Engineer: The target is a PadR-like family transcriptional regulator from Microbacteriaceae. Its site spans helices, strands and loops, and the binder is a 64-residue miniprotein.

Target sequence: MTVKHSLLALLTLGPAYGLQLRDELVARAPHRTGINVGQVYGTLDRLQKAGHIISAGVTDDNLPLYTLTDGGREEAQAWLSAPSGIDALDWTEMLDQVLVCSSVPGAPWRALVADYRRLWLGRAGSPRESEGPQAAMSARAVAESARAAVAWLDAAEQTFSGNSPAAGFSRRRPRRGRPALVL

Starting binder: MKISKKNYEIVKELAEKMHKIPPDDYAAIEDIIEEGKKKLGDNFSDNHDLFDPYGEELEEYLED

The predicted pose of the binder on its target:
């Protein structure tokens, strides 16, 4: 599910073609390096059917472009601004959001990091009394995950403050775009 | 989600074509995607996992 929001977030940078979006996602969120072409284009097709994106012509190399609708932009900006799945904190979604958000110029990554940190601390700061070894180990897993997540968020804030990853789309051209019409 | 035998054969053929294309041949990849949209219509977005060249579960989606 977070793949669709990541693609919408990247489209806030401007119109893009599907393989460009895949390449940009992997560059900004390297934990997504296993994403395949079918998953990207299937997600784009669903986003278009839902009215979040529309066709935007072609590149100079004749690759089809997509761009956000107003509804797609609202969805992207909401996802960039607040932790997703507050009741079910997920490392993969946190990585998606924080890494993508920090890479988008002007996106509120500091607030996102602070909000994630607050949620994880709240999870760790409310332990229940142990009623046995299974409950004790279950509660410990939650506490250890929260401490690890907070440590990662603190490192991310320090890293991005010192060396901002924010950038527009890469200027690299595809090696084998569609040929221009020769007249 | 279950797919018809017709759509299964279409997805299988497209996956085989995609597997043979160099990953930097973006125009050829786009042509396969366009063929998939034409042949699968509304089923294209519901079958995106089936373009995975490593998807060993493709037959699990087939209607009995």
């Amino acid at each position: 599910m977070t793949v669709k929001h990541s693609l919408l977030a990247l489209l806030t940078l401007g119109p893009a073609y599907g393989l460009q979006l895949r390449d940009e996602l992997v560059a900004r969120a390297p934990h997504r390096t296993g994403i395949n072409v079918g998953q990207v284009y299937g997600t784009l097709d669903r986003l278009q059917k839902a009215g979040h994106i529309i066709s935007a012509g072609v590149t100079d190399d004749n690759l089809p472009l997509y761009t956000l609708t107003d509804g797609g932009r609202e969805e992207a900006q909401a996802w960039l601004s607040a932790p997703s799945g507050i009741d079910a904190l997920d490392w993969t979604e946190m990585l998606d959001q924080v890494l993508v958000c920090s890479s988008v110029p002007g996106a509120p990554w500091r607030a996102l990091v602070a909000d994630y940190r607050r949620l994880w601390l709240g999870r760790a700061g409310s332990p229940r009394e142990s009623e046995g070894p299974q409950a004790a180990m279950s509660a410990r897993a939650v506490a250890e995950s929260a401490r690890a997540a907070v440590a990662w968020l603190d490192a991310a804030e320090q890293t991005f403050s010192g060396n901002s990853p924010a950038a527009g789309f890469s200027r690299r051209r595809p090696r084998r775009g569609r040929p221009a019409l020769v007249l | 989600m279950k797919i018809s035998k017709k759509n299964y054969e279409i997805v299988k053929e497209l996956a085989e074509k995609m597997h043979k294309i160099p990953p930097d041949d973006y125009a050829a990849i786009e042509d396969i995607i366009e063929e998939g949209k034409k042949k699968l219509g509304d089923n294209f977005s519901d079958n995106h996992d089936l373009f995975d060249p490593y998807g060993e579960e493709l037959e699990e989606y087939l209607e009995d």

How do they meet?

Analyst: The binder's helix 2 lies against target L19, Y41 and the loop around R176, while helix 3 runs past target G38, D45 and R46. Every structure and binding effect here is a computed prediction, not an experimental finding.

Engineer: Which better describes the D24Q, Y26F, S45V mutant: a stronger binder than the start, or a weaker one?

Analyst: A far weaker one, with no reliable pose predicted. Binder Y26 loses the hydroxyl that bonds to target D23, and binder S45 the one that bonds to target D45. Those losses may matter more than changing the binder's peripheral D24, but the effects cannot be separated.

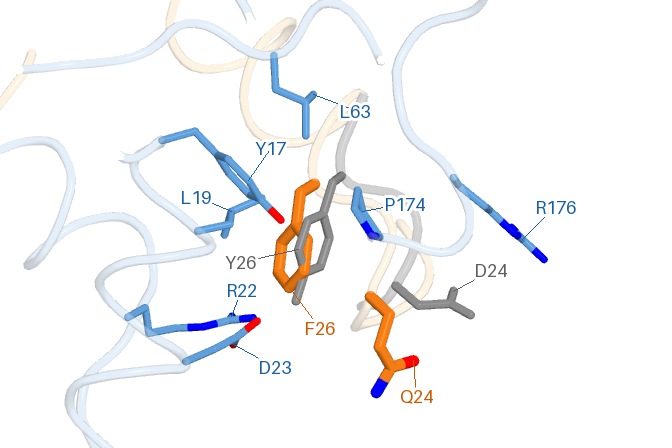
Y26F and D24Q laid onto the earlier pose near target Y17, D23 and R176, with old side chains gray, new ones orange and target residues blue. Dashes in these pictures mark polar contacts in a single prediction; the discussion ignores those that don't recur across predictions.

Engineer: If I33M and D49I were made, would binding suffer?

Analyst: No, predicted binding improves, and this becomes the running best. Binder M33 rests against target V37 and Y41, as isoleucine does, while binder position 49 has no steady contact either way. The contacts don't explain the gain.

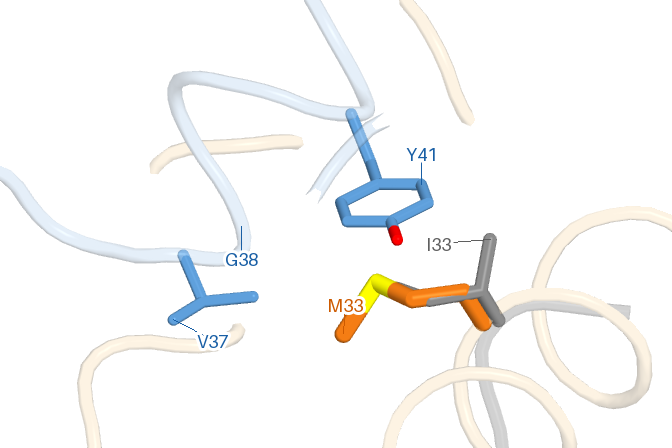
I33M beside target V37, G38 and Y41.

Engineer: Would D24M with E34D disrupt binding?

Analyst: Yes, severely: the prediction finds no dependable pose. Methionine cannot keep the salt bridge from the binder's loop residue D24 to target R175, which may contribute. Binder E34 only grazes target P64 and R178 beforehand.

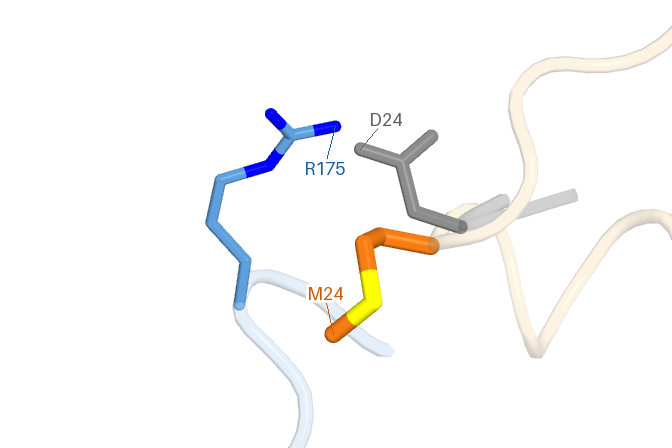
D24M beside target R175.

Engineer: Is the E30D, D42Y, F44L mutant stronger or weaker than the running best?

Analyst: Predicted to be far weaker, with no settled placement. In the running best, binder E30 hydrogen-bonds to target Y41, binder D42 pairs with target K49, and binder F44 covers target Y41, G42 and D45. Disturbing any of these could be responsible.

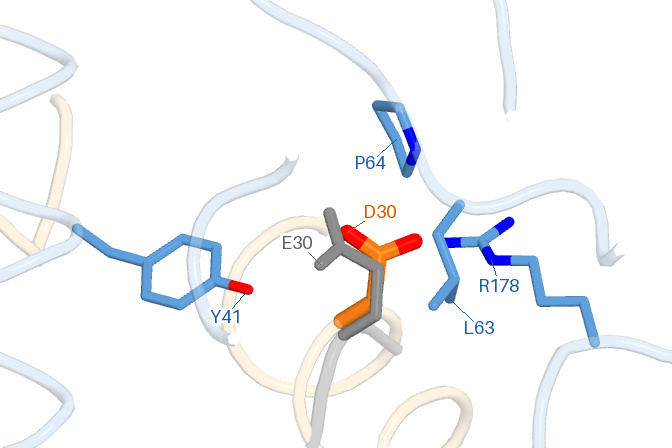
E30D laid onto the earlier pose near target Y41, L63, P64 and R178.

Engineer: Would binding suffer with E34Y and F51R?

Analyst: Yes, greatly, and the modelled pose becomes unreliable. Binder F51 lies over target G38, where a flat ring may suit the exposed backbone better than a charged arginine. The bulky tyrosine at binder position 34, previously a marginal contact, could also interfere.

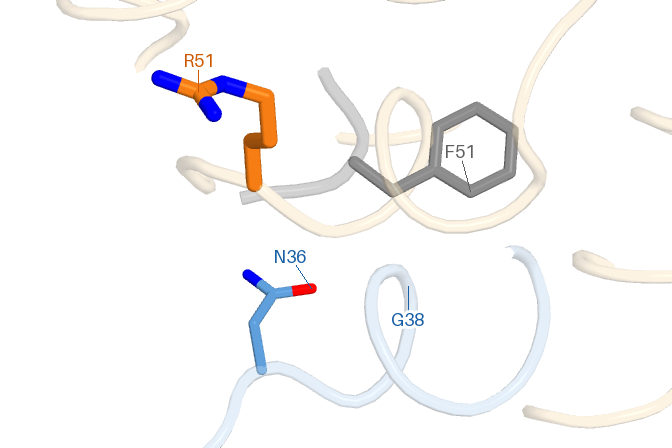
F51R laid onto the earlier pose near target N36 and G38.

Engineer: Would E30D with P53V disrupt binding?

Analyst: Yes, it is predicted to fall sharply, leaving no clear pose. The binder's acid facing target Y41 gets shorter, and its loop loses a proline that only brushes target N36. Proline restricts the backbone, so loop shape may be involved.

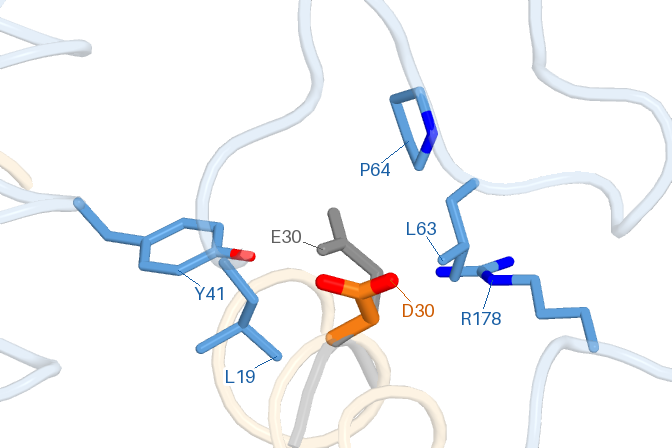
E30D laid onto the earlier pose near target L19, Y41 and P64.

Engineer: Do I29W and P53S make a stronger binder or a weaker one?

Analyst: A much weaker one in the prediction, with no trustworthy pose. Binder I29 nestles against target L19, where tryptophan may be too large. The binder also loses P53 again, so crowding is only one explanation.

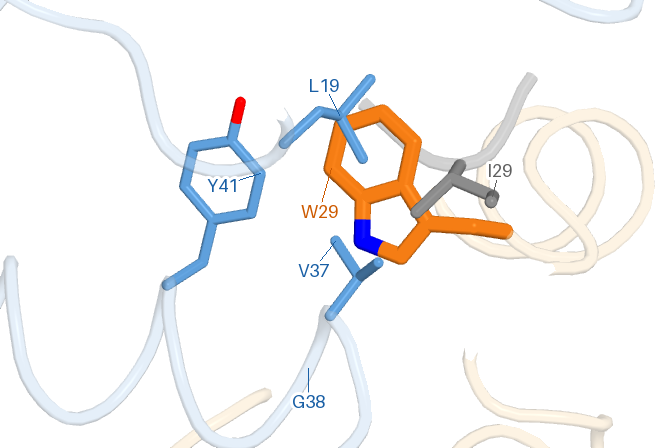
I29W beside target L19, V37 and Y41.

Engineer: If A27V, E30D and E34Q were made, would binding suffer?

Analyst: No, it is expected to improve, and all three carry forward. Binder position 27 trades a backbone hydrogen bond with target R176 for contact with target D61. Binder D30 keeps the bond to target Y41 but leaves R178, binder Q34 stays marginal, and binder Y26 gains a bond to target R22. So E30D is tolerable here: either its earlier partners cause those losses, or its new ones compensate.

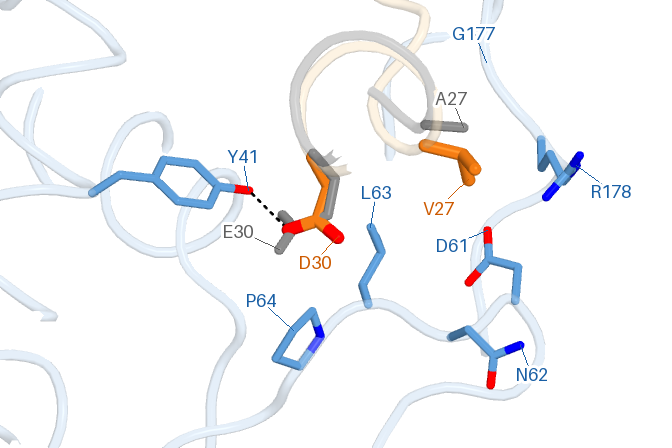
E30D and A27V near target Y41, D61, P64 and R178.

Engineer: Would I29F with M33T disrupt binding?

Analyst: Yes, heavily, with no convincing pose computed. Binder I29 and M33 together cover target L19, V37 and Y41. A rigid ring may crowd that hydrophobic patch, while short, polar threonine may leave it underfilled.

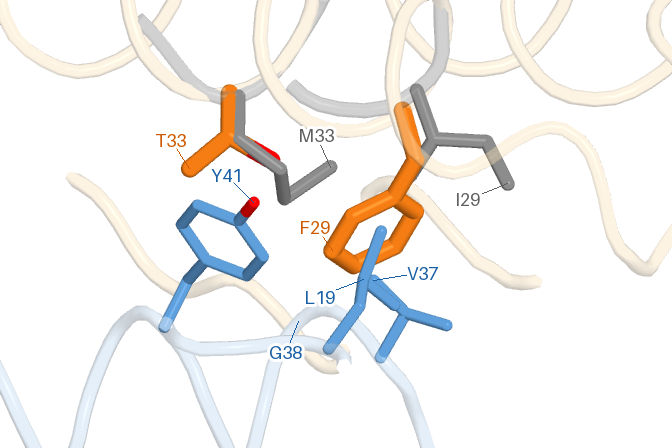
I29F and M33T laid onto the earlier pose near target L19, V37 and Y41.

Engineer: Which describes H48V: stronger than the running best, or weaker?

Analyst: Stronger, by prediction, and it is kept. Binder H48 touches target G38 and Q39, while valine keeps only G38. Binder D46 gains a salt bridge to target R46, though binder D42 loses its bridge to target K49. A compact nonpolar side chain may seat helix 3 better over the glycine.

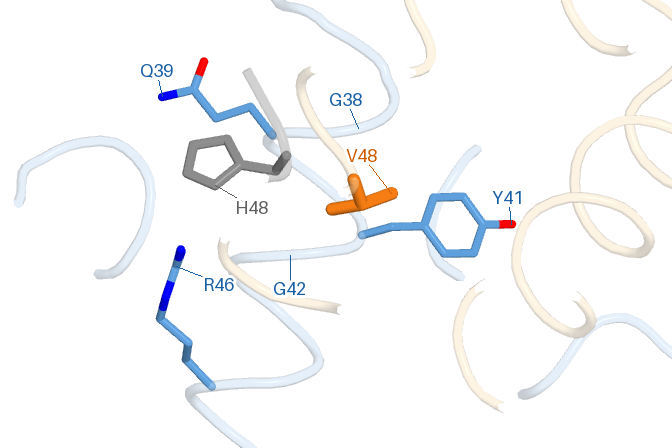
H48V near target G38, Q39, G42 and R46.

Engineer: Would binding suffer under Y26M and D46N?

Analyst: Yes, the predicted loss is large. Binder M26 still touches target Y17, L19 and P174 and adds a backbone bond to R175, but lacks tyrosine's hydrogen bonds to R22 and D23. Neutral binder N46 gives up the salt bridge to target R46. Either polar loss could matter.

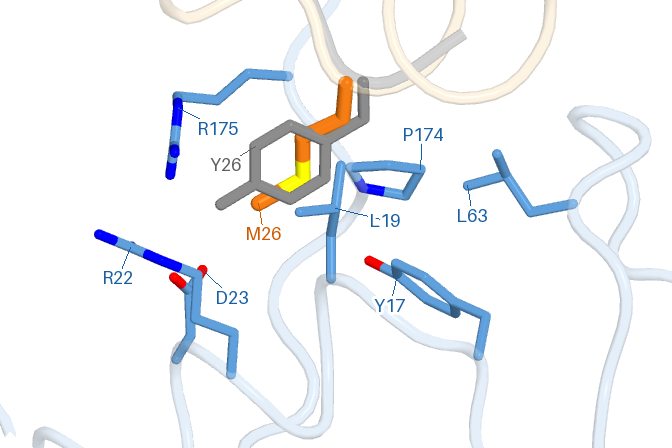
Y26M among target Y17, L19, R22, D23 and P174.

Engineer: Would I49V disrupt binding?

Analyst: No, modelled binding looks about the same, and I49 stays. By now binder I49 touches target N36 and bonds to it through the backbone. Valine meets target Q39 instead, apparently an even trade.

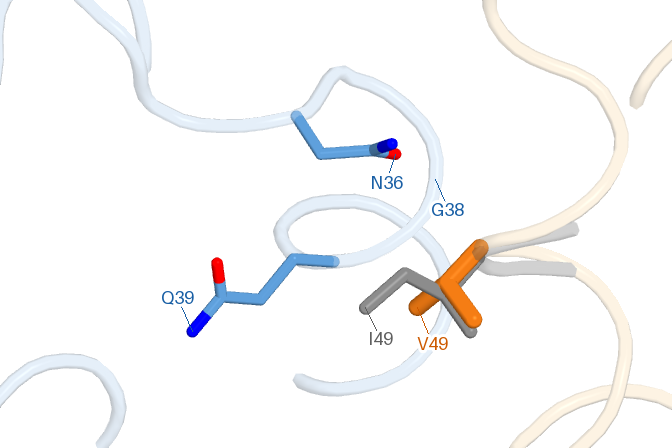
I49V near target N36, G38 and Q39.

Engineer: Is the K37Y, I49A mutant a stronger binder or a weaker one?

Analyst: A weaker one, as computed. Binder K37 only skims target D45 and Y66, and tyrosine settles against D45. Binder A49 keeps just a faint contact with target N36, so alanine may be too small, although the tyrosine could share the blame.

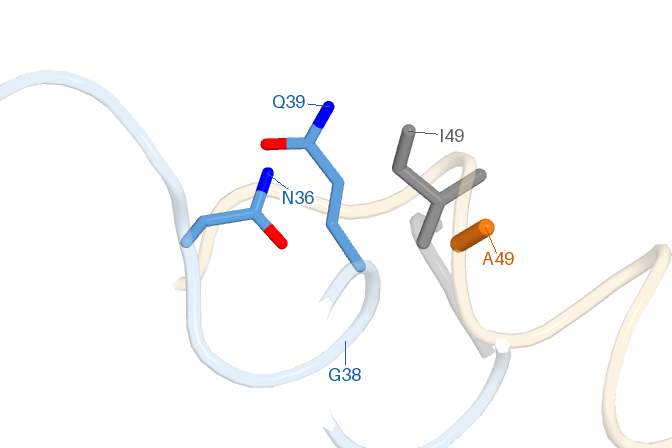
I49A near target N36, G38 and Q39.

Engineer: If F44A were made, would binding suffer?

Analyst: Yes, predicted binding drops steeply. The ring of binder F44 lies against target Y41 and D45, whereas alanine reaches nothing steadily. New contacts elsewhere don't compensate. As a lone substitution, this is good evidence that the ring helps anchor helix 3.

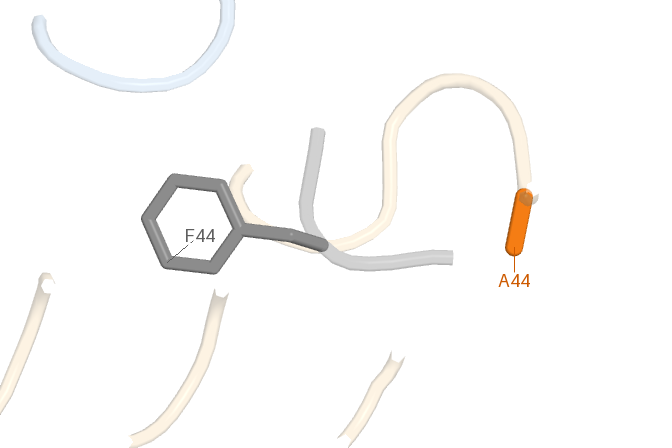
F44A, with the old binder laid onto the new pose and no target residue close enough to draw.

Engineer: Would the reversal M33I disrupt binding?

Analyst: No, it is predicted to hold roughly steady, and M33 stays. Isoleucine keeps contact with target Y41 but not V37, and binder D30 loses its bond to target Y41. This hints that D49I drives the earlier paired gain, though the surrounding sequence now differs.

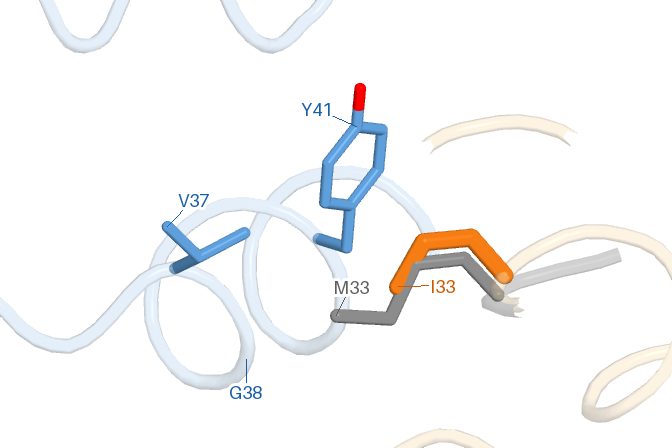
M33I beside target V37, G38 and Y41.

Engineer: Do S45A and Y54P give a stronger binder than the running best, or a weaker one?

Analyst: A stronger one in the prediction, so both are kept. Binder A45 gives up serine's hydrogen bond to target D45 but fits against G42, D45 and R46, and binder D42 regains target K49. Alanine favors helices and may suit this close approach. Binder position 54 makes no steady contact either way, though proline could help by stiffening the loop.

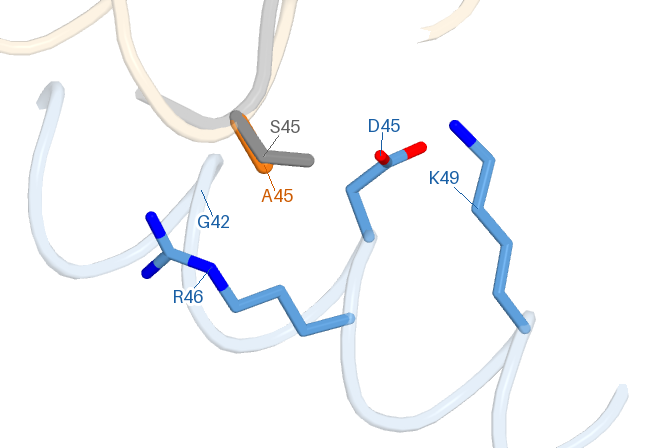
S45A near target G42, D45, R46 and K49.

Engineer: Would binding suffer with D42L and V48L?

Analyst: Yes, by a wide predicted margin. Binder L42 cannot form the salt bridge to target K49, and binder L48, though larger than valine, only grazes target N36 and G38. Binder A45 loses contacts too, suggesting that helix 3 sits less snugly.

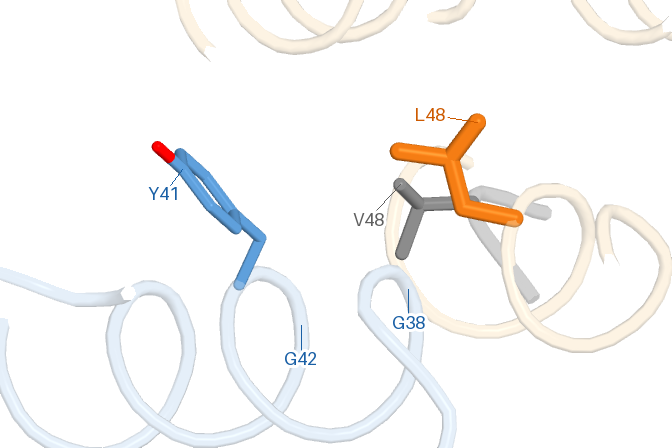
V48L near target G38, Y41 and G42.

Engineer: Which design is best overall?

Analyst: The one carrying A27V, E30D, I33M, E34Q, S45A, H48V, D49I and Y54P. It is predicted to bind far better than the start, with a confidently modelled interface.

Final binder: MKISKKNYEIVKELAEKMHKIPPDDYVAIDDIMQEGKKKLGDNFADNVILFDPPGEELEEYLED

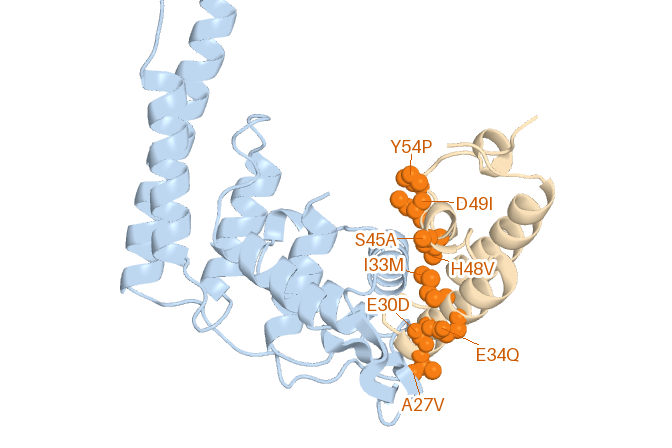
The whole final complex, with the target pale blue, the binder pale orange and side chains that differ from the start as orange spheres.

Engineer: What does this target want from a binder?

Analyst: The predictions most directly favor a large ring at binder position 44, against target Y41 and D45, and a compact valine at 48, over target G38. They accept methionine or isoleucine at binder 33, and isoleucine or valine at 49.

The other preferences come from combined substitutions and are less certain. On helix 2, the predictions favor tyrosine at 26 bonding to target R22 and D23, isoleucine at 29 against target L19, and an acid at 30 facing target Y41. Farther along the binder, they favor alanine at 45 and acids at 42 and 46, paired with target K49 and R46 respectively.

They argue against shrinking binder F44 and, more tentatively, against aromatic bulk at 29, arginine at 51, replacing P53, or removing the Y26 hydroxyl or those salt bridges.